# Mutating a helical minibinder against a bacterial YdhG-like domain

The site on this bacterial YdhG-like domain-containing protein poses a mixed chemical problem. Its strands and loops expose aromatic and aliphatic side chains beside basic residues and backbone polar groups, so a binder has to cover nonpolar surface while compensating for the water it strips from polar atoms.

Target sequence: MPTPKPADVDAYLAAQPPEVRAALVKVRAAMRRALPTSVEAIKYGMPAYLVDGRAVASFAGWKDHYALYIVSSTLFEAITKDLEGREASKGIIRFKLDEPVPESVVVRLSEWNAVAGGIASDVPKKSTKPKAAASPTPKRNTRRRAP

Starting minibinder, 77 residues: SKEEFEGMSREGQLAFTIAMIETLTKMENIVLKIRKGFMALPESEQDPDVDEAIRDTFMIIWTMINDNEDRKAKLQQ

Computed backbone of the complex, before any changes:
């Protein structure tokens, strides 16, 4: 019998075995925390997170692991550098079901989201002035500010 | 090659990047057809390792498309 395509992430999670579903609920929470401006969707039968129409992350659960897919080579390199010692290849990182998404991954995704989503930017909106003091950070793509 | 790409004009780099996105999109469509055939198999014949490999392949292609879309956007600035 063919496997039905899930209509949304809620349906995807509901179709998982209980142990896998419990792990993936936590993964979903980590993704939403990291990517608050993202649109959650199903792509290729898997949960995916898009910012400004561009995918940045996706995940899937299997019998004994879950995979996190980082859909940007630049971001993947930064994340794998933080995760030295973990096997990771071609945008794919595998985790045990009881292993939470590492906080370093959440931080990297959050930093990407802030730049890509325009939440914190050194390029102000046309209708508002920039914040009073610009940080000495990379000006185009970071929300860093001098304290 | 990387050397060949970097030696192109900006217009040439943009055209190549657009062509790459088109090629990758065709590859994505082929993998979609493969997945459709796989999902039509009896459940007992749907090897989970093959299922995972098909999904990994989608994500690799999608990453390459995303990287080239980023390059296109930068070249158009």
């Amino acid at each position: 019998m063919p496997t039905p395509k899930p209509a949304d992430v809620d349906a995807y999670l509901a179709a998982q075995p209980p142990e896998v579903r419990a792990a993936l609920v936590k993964v979903r929470a980590a993704m939403r925390r990291a990517l608050p401006t993202s649109v959650e969707a199903i792509k290729y039968g898997m949960p995916a997170y898009l910012v400004d129409g561009r995918a940045v992350a996706s995940f899937a659960g299997w019998k004994d692991h879950y995979a996190l897919y980082i859909v940007s080579s630049t971001l993947f390199e930064a994340i794998t550098k933080d995760l030295e010692g973990r096997e990771a290849s071609k945008g794919i990182i595998r985790f045990k079901l009881d292993e939470p998404v590492p906080e370093s991954v959440v931080v990297r995704l959050s930093e990407w989201n802030a730049v890509a989503g325009g939440i914190a930017s050194d390029v102000p909106k046309k209708s508002t002035k920039p914040k009073a003091a610009a940080s000495p950070t990379p000006k185009r793509n970071t929300r860093r500010r001098a304290p | 090659s990387k050397e060949e790409f970097e030696g192109m004009s900006r217009e040439g780099q943009l055209a190549f990047t657009i062509a790459m996105i088109e090629t990758l999109t065709k590859m994505e469509n082929i993998v979609l057809k493969i997945r459709k055939g796989f999902m039509a198999l009896p459940e007992s014949e749907q090897d989970p390792d093959v299922d995972e490999a098909i999904r990994d392949t989608f994500m690799i292609i999608w990453t390459m498309i995303n990287d080239n879309e980023d390059r296109k956007a930068k070249l158009q600035q």

The binder met the site mainly through helix 3, with helix 2 alongside. All structures and effects on binding were computed from a model's assessment of the interface, and none was measured. Each mutant was made from and compared with the parent, the best design up to that point. Residues belong to the binder unless assigned to the target.

(1) Changing E to D at position 52 made predicted binding much weaker. From helix 3, E52 had rested against target W62, hydrogen-bonded to target H65 and formed a salt bridge with target R94. The mutant could not be placed reliably. Aspartate keeps the charge but is one methylene shorter, suggesting that reach mattered.

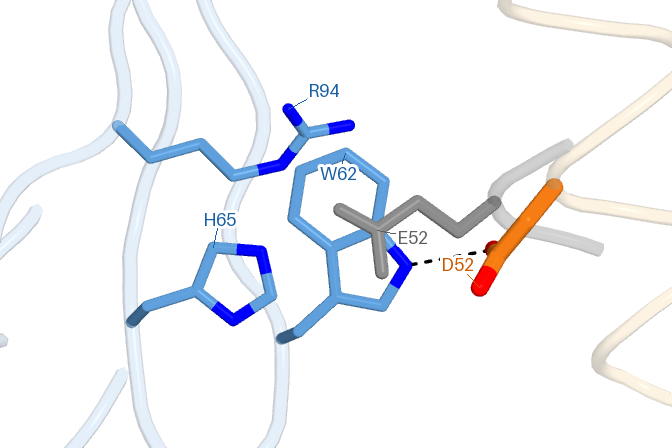
E to D at position 52, with the old side chain gray, the new one orange, and target W62, H65 and R94 blue. The close-ups each come from a single predicted structure, whose polar contacts are dashed; the text follows the consensus of the predictions, so the two can differ.

(2) E to S at position 52 was also predicted to diminish binding greatly, and gave no dependable binding mode. A small, neutral serine presumably could neither pair with the charge of target R94 nor reach target H65.

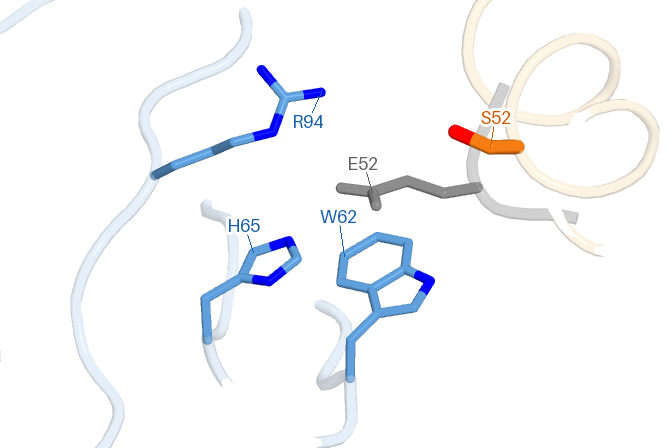
E to S at position 52, beside target W62, H65 and R94.

(3) With E to D at position 52 and R to E at position 55, predicted binding was far weaker. R55, in helix 3, had hydrogen-bonded to the backbone of target Y44 and G45 and lain against target M46 and W62. The mutant's placement was uncertain, but D52 alone had done as much, leaving the cost of the charge reversal unknown.

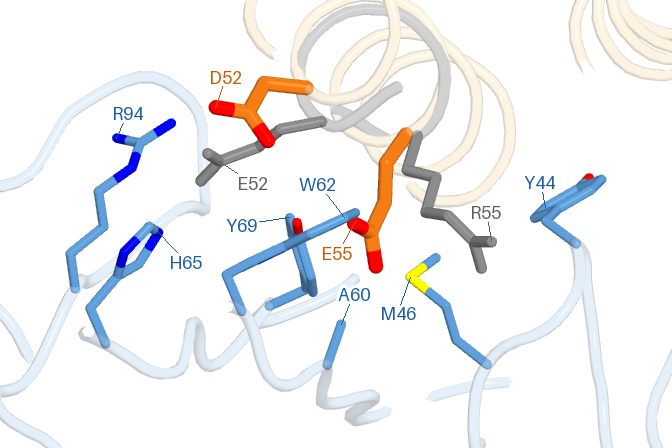
E to D at position 52 and R to E at position 55, overlaid on the parent's pose with target Y44, M46, W62, H65 and R94.

(4) E to R at position 52 sharply weakened predicted binding. No trustworthy complex emerged, plausibly because a positive charge now faced target R94, the former salt-bridge partner.

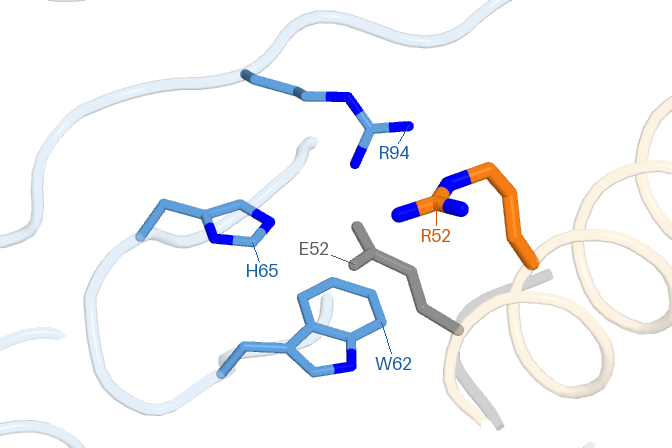
E to R at position 52, near target W62, H65 and R94.

(5) Combining E to D at position 43 with E to D at position 52 was predicted to diminish binding severely. Loop residue E43 had only grazed target M1, and the shortened acid at 52 could by itself account for the unresolved pose.

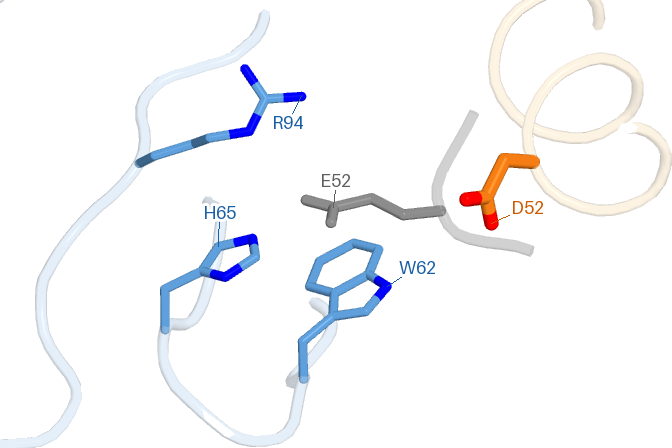
E to D at position 52, shown with target W62, H65 and R94.

(6) After T to I at position 63, predicted binding was weaker. In helix 3, T63 had touched target V71 and S72, whereas isoleucine touched target V71 and G91. The binder shifted, and M59 lost contact with target S58, although N66 gained packing against target V71. Replacing a hydroxyl with hydrocarbon may have suited this partly polar surface poorly.

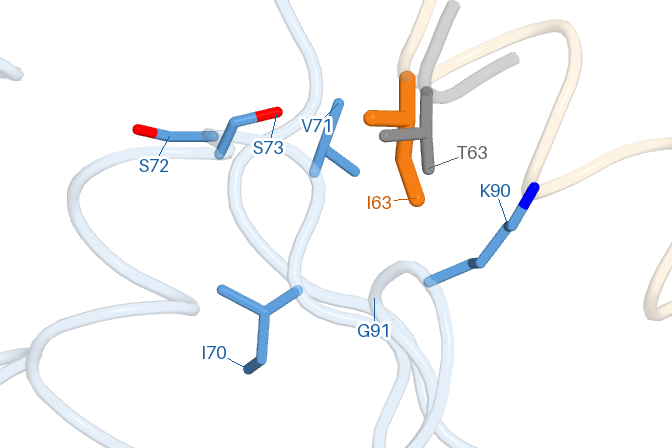
T to I at position 63, among target V71, S72 and G91.

(7) D to F at position 56 together with W to Q at position 62 left predicted binding far weaker. Both lay in helix 3, where D56 had hydrogen-bonded to target Y69, touched target I92 and paired with target R94, while binder W62 had covered target K43, Y44, A48, A55 and V71. Losing either the acid or the aromatic ring could explain why no convincing pose was found.

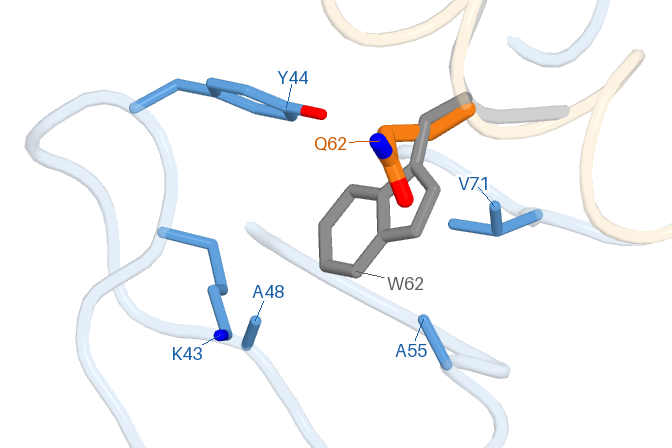
W to Q at position 62, overlaid on the parent's pose with target K43, Y44, A48, A55 and V71.

(8) F to L at position 58 was predicted to boost binding, and this mutant became the parent. Both side chains reached from helix 3 to target Y44, though the pose shifted. The smaller leucine may have fitted the ring more comfortably, but the contacts did not explain the gain.

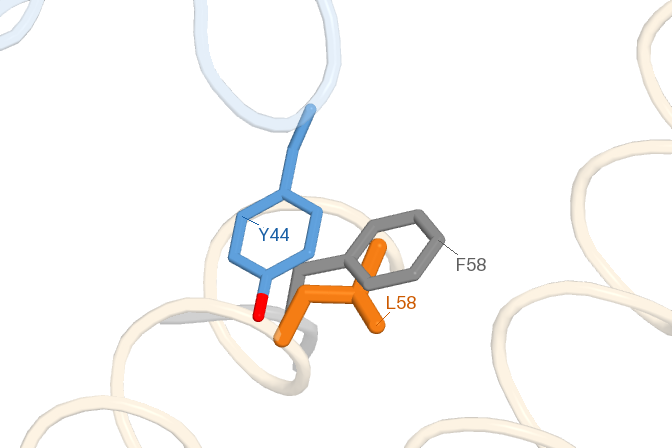
F to L at position 58, against target Y44.

(9) E to L at position 28 with L to Q at position 58 greatly diminished predicted binding. The helix 2 residue at 28 still touched target Y44 but lost its hydrogen bond to it, while Q58 added one to that tyrosine's backbone. D56 also lost its bond to target Y69, and packing on target S58 and A48 lapsed. Swapping polar and nonpolar groups around the tyrosine apparently disturbed the wider interface.

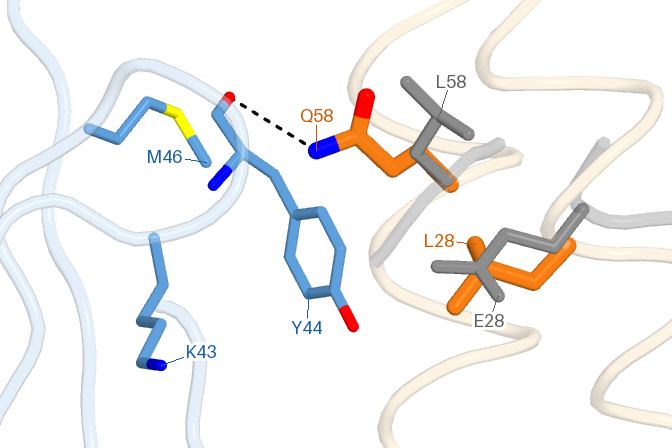
E to L at position 28 and L to Q at position 58, with target K43, Y44 and M46.

(10) K to Y at position 74 gave weaker predicted binding. Near the end of helix 3, lysine had had no consistent partner. Tyrosine reached target V123, but the binder moved and N66 lost its hydrogen bond to the backbone of target V71, which may have outweighed the peripheral contact.

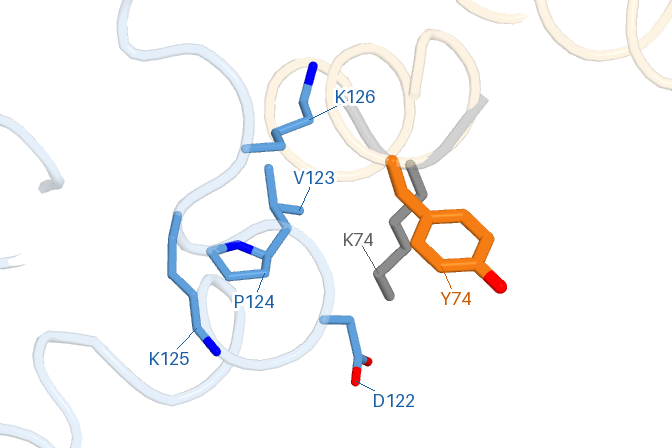
K to Y at position 74, beside the target segment from D122 to K126.

(11) R to S at position 35 plus Q to R at position 46 made predicted binding stronger, and both were carried forward. R35, in helix 2, had merely brushed target Y44 and G45. Serine made no lasting contact, nor did either residue at loop position 46. Relief of repulsion is conceivable, since R35 lay near target K5 in the starting design, but neither mutation could be credited separately.

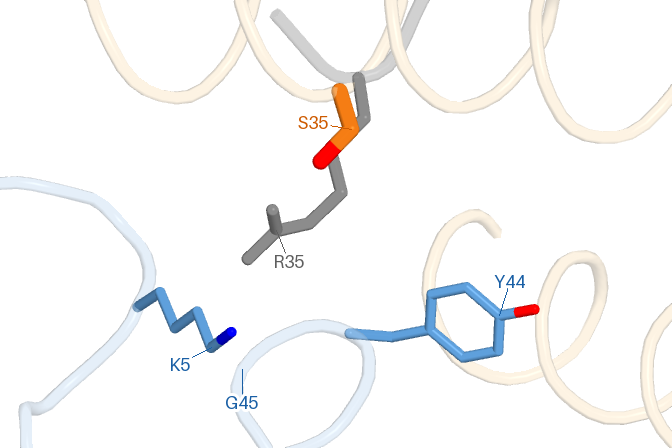
R to S at position 35, with target K5, Y44 and G45.

(12) A to G at position 40 left predicted binding essentially unchanged, so the parent was retained. This helix 2 alanine had only skimmed target M1, and glycine seemingly gave up little by losing that contact.

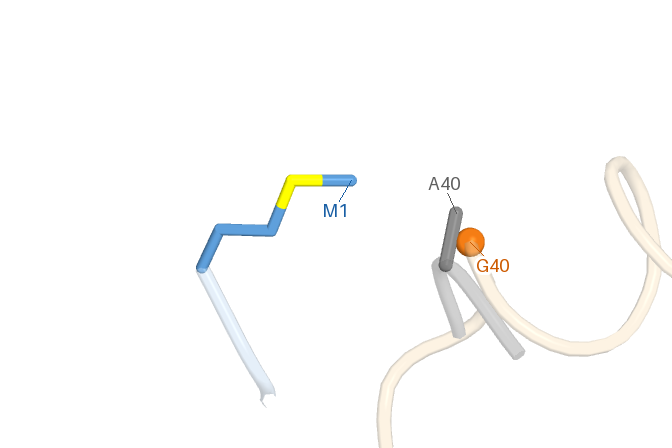
A to G at position 40, near target M1.

(13) E to W at position 52 with D to L at position 56 was predicted to diminish binding drastically. Both acids that paired with target R94 were gone, along with their hydrogen bonds to target H65 and Y69. The binder could not be positioned with confidence, suggesting that hydrophobic bulk was no substitute.

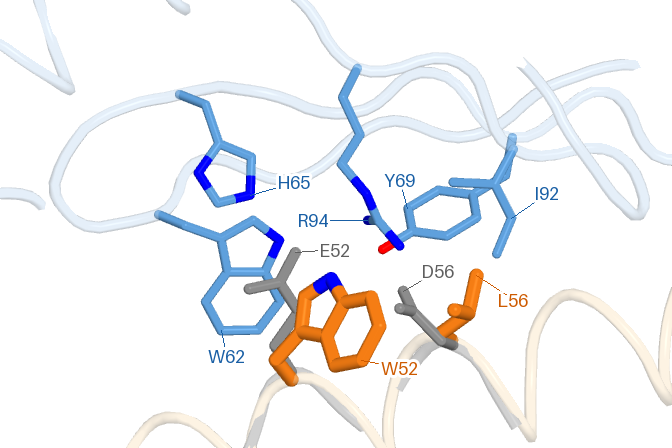
E to W at position 52 and D to L at position 56, overlaid on the parent's pose with target W62, H65, Y69, I92 and R94.

(14) With T to Y at position 63, predicted binding was about the same, and the mutation was not kept. The ring spread across target V71, S73, F76, K90 and G91, but D67 lost its hydrogen bond to the backbone of target S73. These changes may have cancelled, and the tolerance of tyrosine argued against size alone as isoleucine's problem.

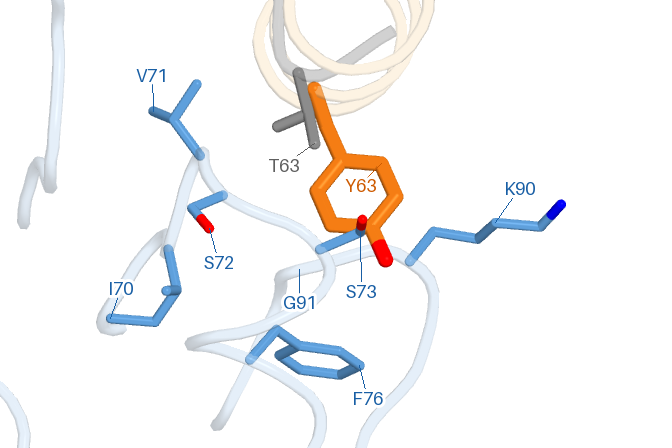
T to Y at position 63, among target V71, S73, F76, K90 and G91.

(15) R to Y at position 55 and D to Y at position 56 together gave much weaker predicted binding. Both rings found packing partners in a shifted pose, with Y55 hydrogen-bonding to target S58 and Y56 to the backbone of target K90. However, position 56 lost its links to target R94 and its hydrogen bond to target Y69, position 55 released the backbone of target Y44, and M59 left target Y44 and M46. The new contacts apparently could not repay these losses.

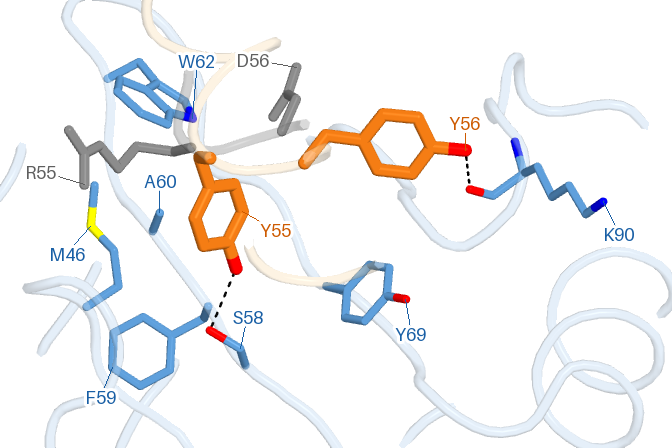
R to Y at position 55 and D to Y at position 56, with target M46, S58, W62, Y69 and K90.

(16) L to F at position 58 with M to I at position 59 made little difference to predicted binding, and the parent stood. F58 still met target Y44. Neighbouring I59 kept target M46 and Y69 but exchanged target Y44 and S58 for V71, while D56 lost its bond to target Y69. Since leucine had earlier been favored at 58, isoleucine may have offset the reversion.

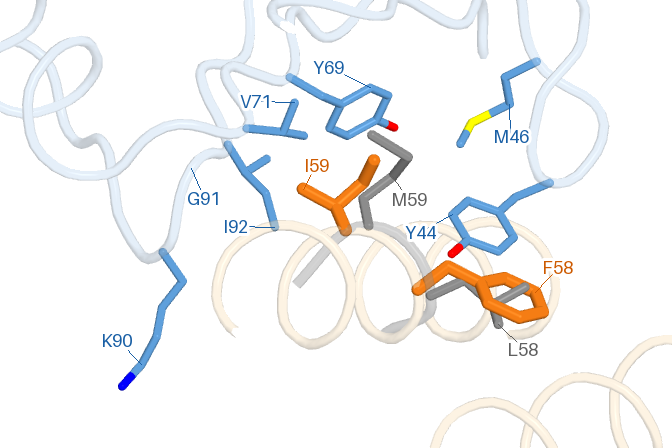
L to F at position 58 and M to I at position 59, with target Y44, M46, Y69 and V71.

(17) W to L at position 62 combined with N to Q at position 66 was predicted to boost binding, giving a new parent. Leucine kept contact with target K43, Y44 and V71 but released target A48 and A55. One turn along helix 3, glutamine preserved the hydrogen bond to the backbone of target V71, added one to that of target A55, and engaged target R54 through packing and its own backbone. The smaller residue may have made room for the longer amide, although neither was tested alone.

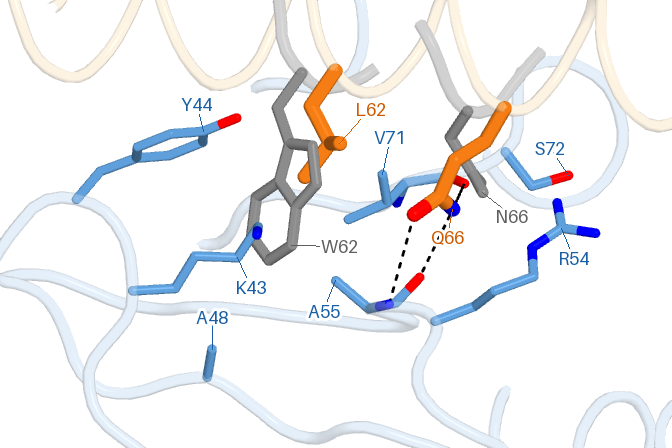
W to L at position 62 and N to Q at position 66, with target K43, Y44, R54, A55 and V71.

(18) T to S at position 63 was roughly neutral for predicted binding and was not adopted. Serine lost contact with target S72 but hydrogen-bonded to the backbone of target V71. Meanwhile Q66 and D67 lost their bonds to the backbone of target V71 and S73, respectively, in what seemed an even exchange.

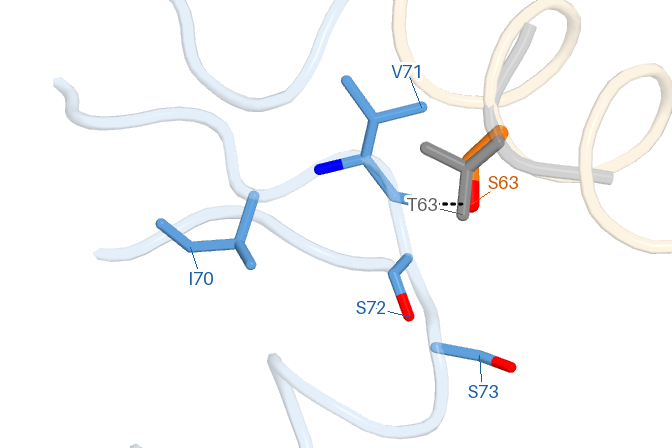
T to S at position 63, beside target I70, V71, S72 and S73.

(19) E to M at position 28 with Q to S at position 66 weakened predicted binding. Methionine replaced the hydrogen bond to target Y44 with packing. Serine still bonded to target R54 and V71 but no longer to target A55, and L62 lost contact with target K43. Either missing hydrogen bond could have contributed.

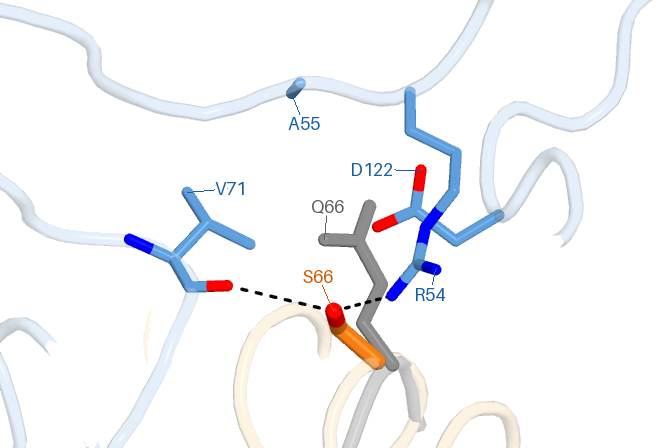
Q to S at position 66, with target R54, A55, V71 and D122.

The best design was mutant 17, whose predicted binding was far stronger than that of the starting design and whose interface was confidently modelled. It carried R to S at position 35, Q to R at position 46, F to L at position 58, W to L at position 62 and N to Q at position 66.

Final sequence: SKEEFEGMSREGQLAFTIAMIETLTKMENIVLKISKGFMALPESERDPDVDEAIRDTLMIILTMIQDNEDRKAKLQQ

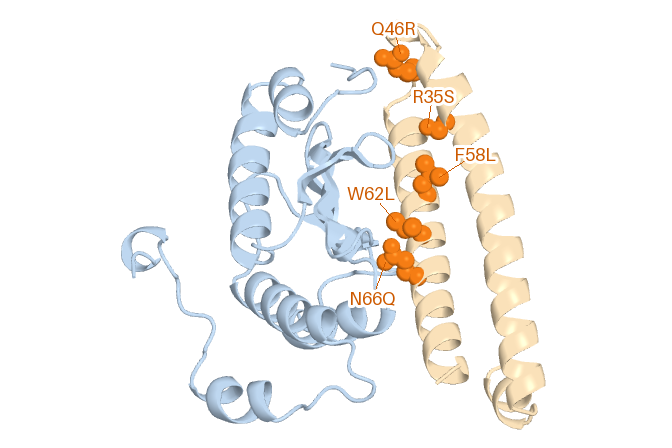
The final complex, with the target pale blue, the binder pale orange and the side chains that differ from the start as orange spheres.

The predictions favored a helix presenting two acids to target R94, with E52 also reaching target H65 and D56 reaching target Y69. The case for glutamate at 52 was clearest, because D56 and R55 were changed only alongside other residues. Around target Y44, the preferred arrangement combined hydrogen bonds from E28 and R55 with aliphatic packing from L58, M59 and L62. Farther along, it paired L62 with a long amide at 66 that reached the target backbone, while D67 and D70, never varied, met target S73 and R54. Position 63 accepted threonine, serine or tyrosine. The predictions disfavored shortening, neutralizing or reversing the acid at 52, combinations that put hydrophobic residues at 28 or 56, isoleucine at 63, and added aromatic contacts that came with a displaced helix.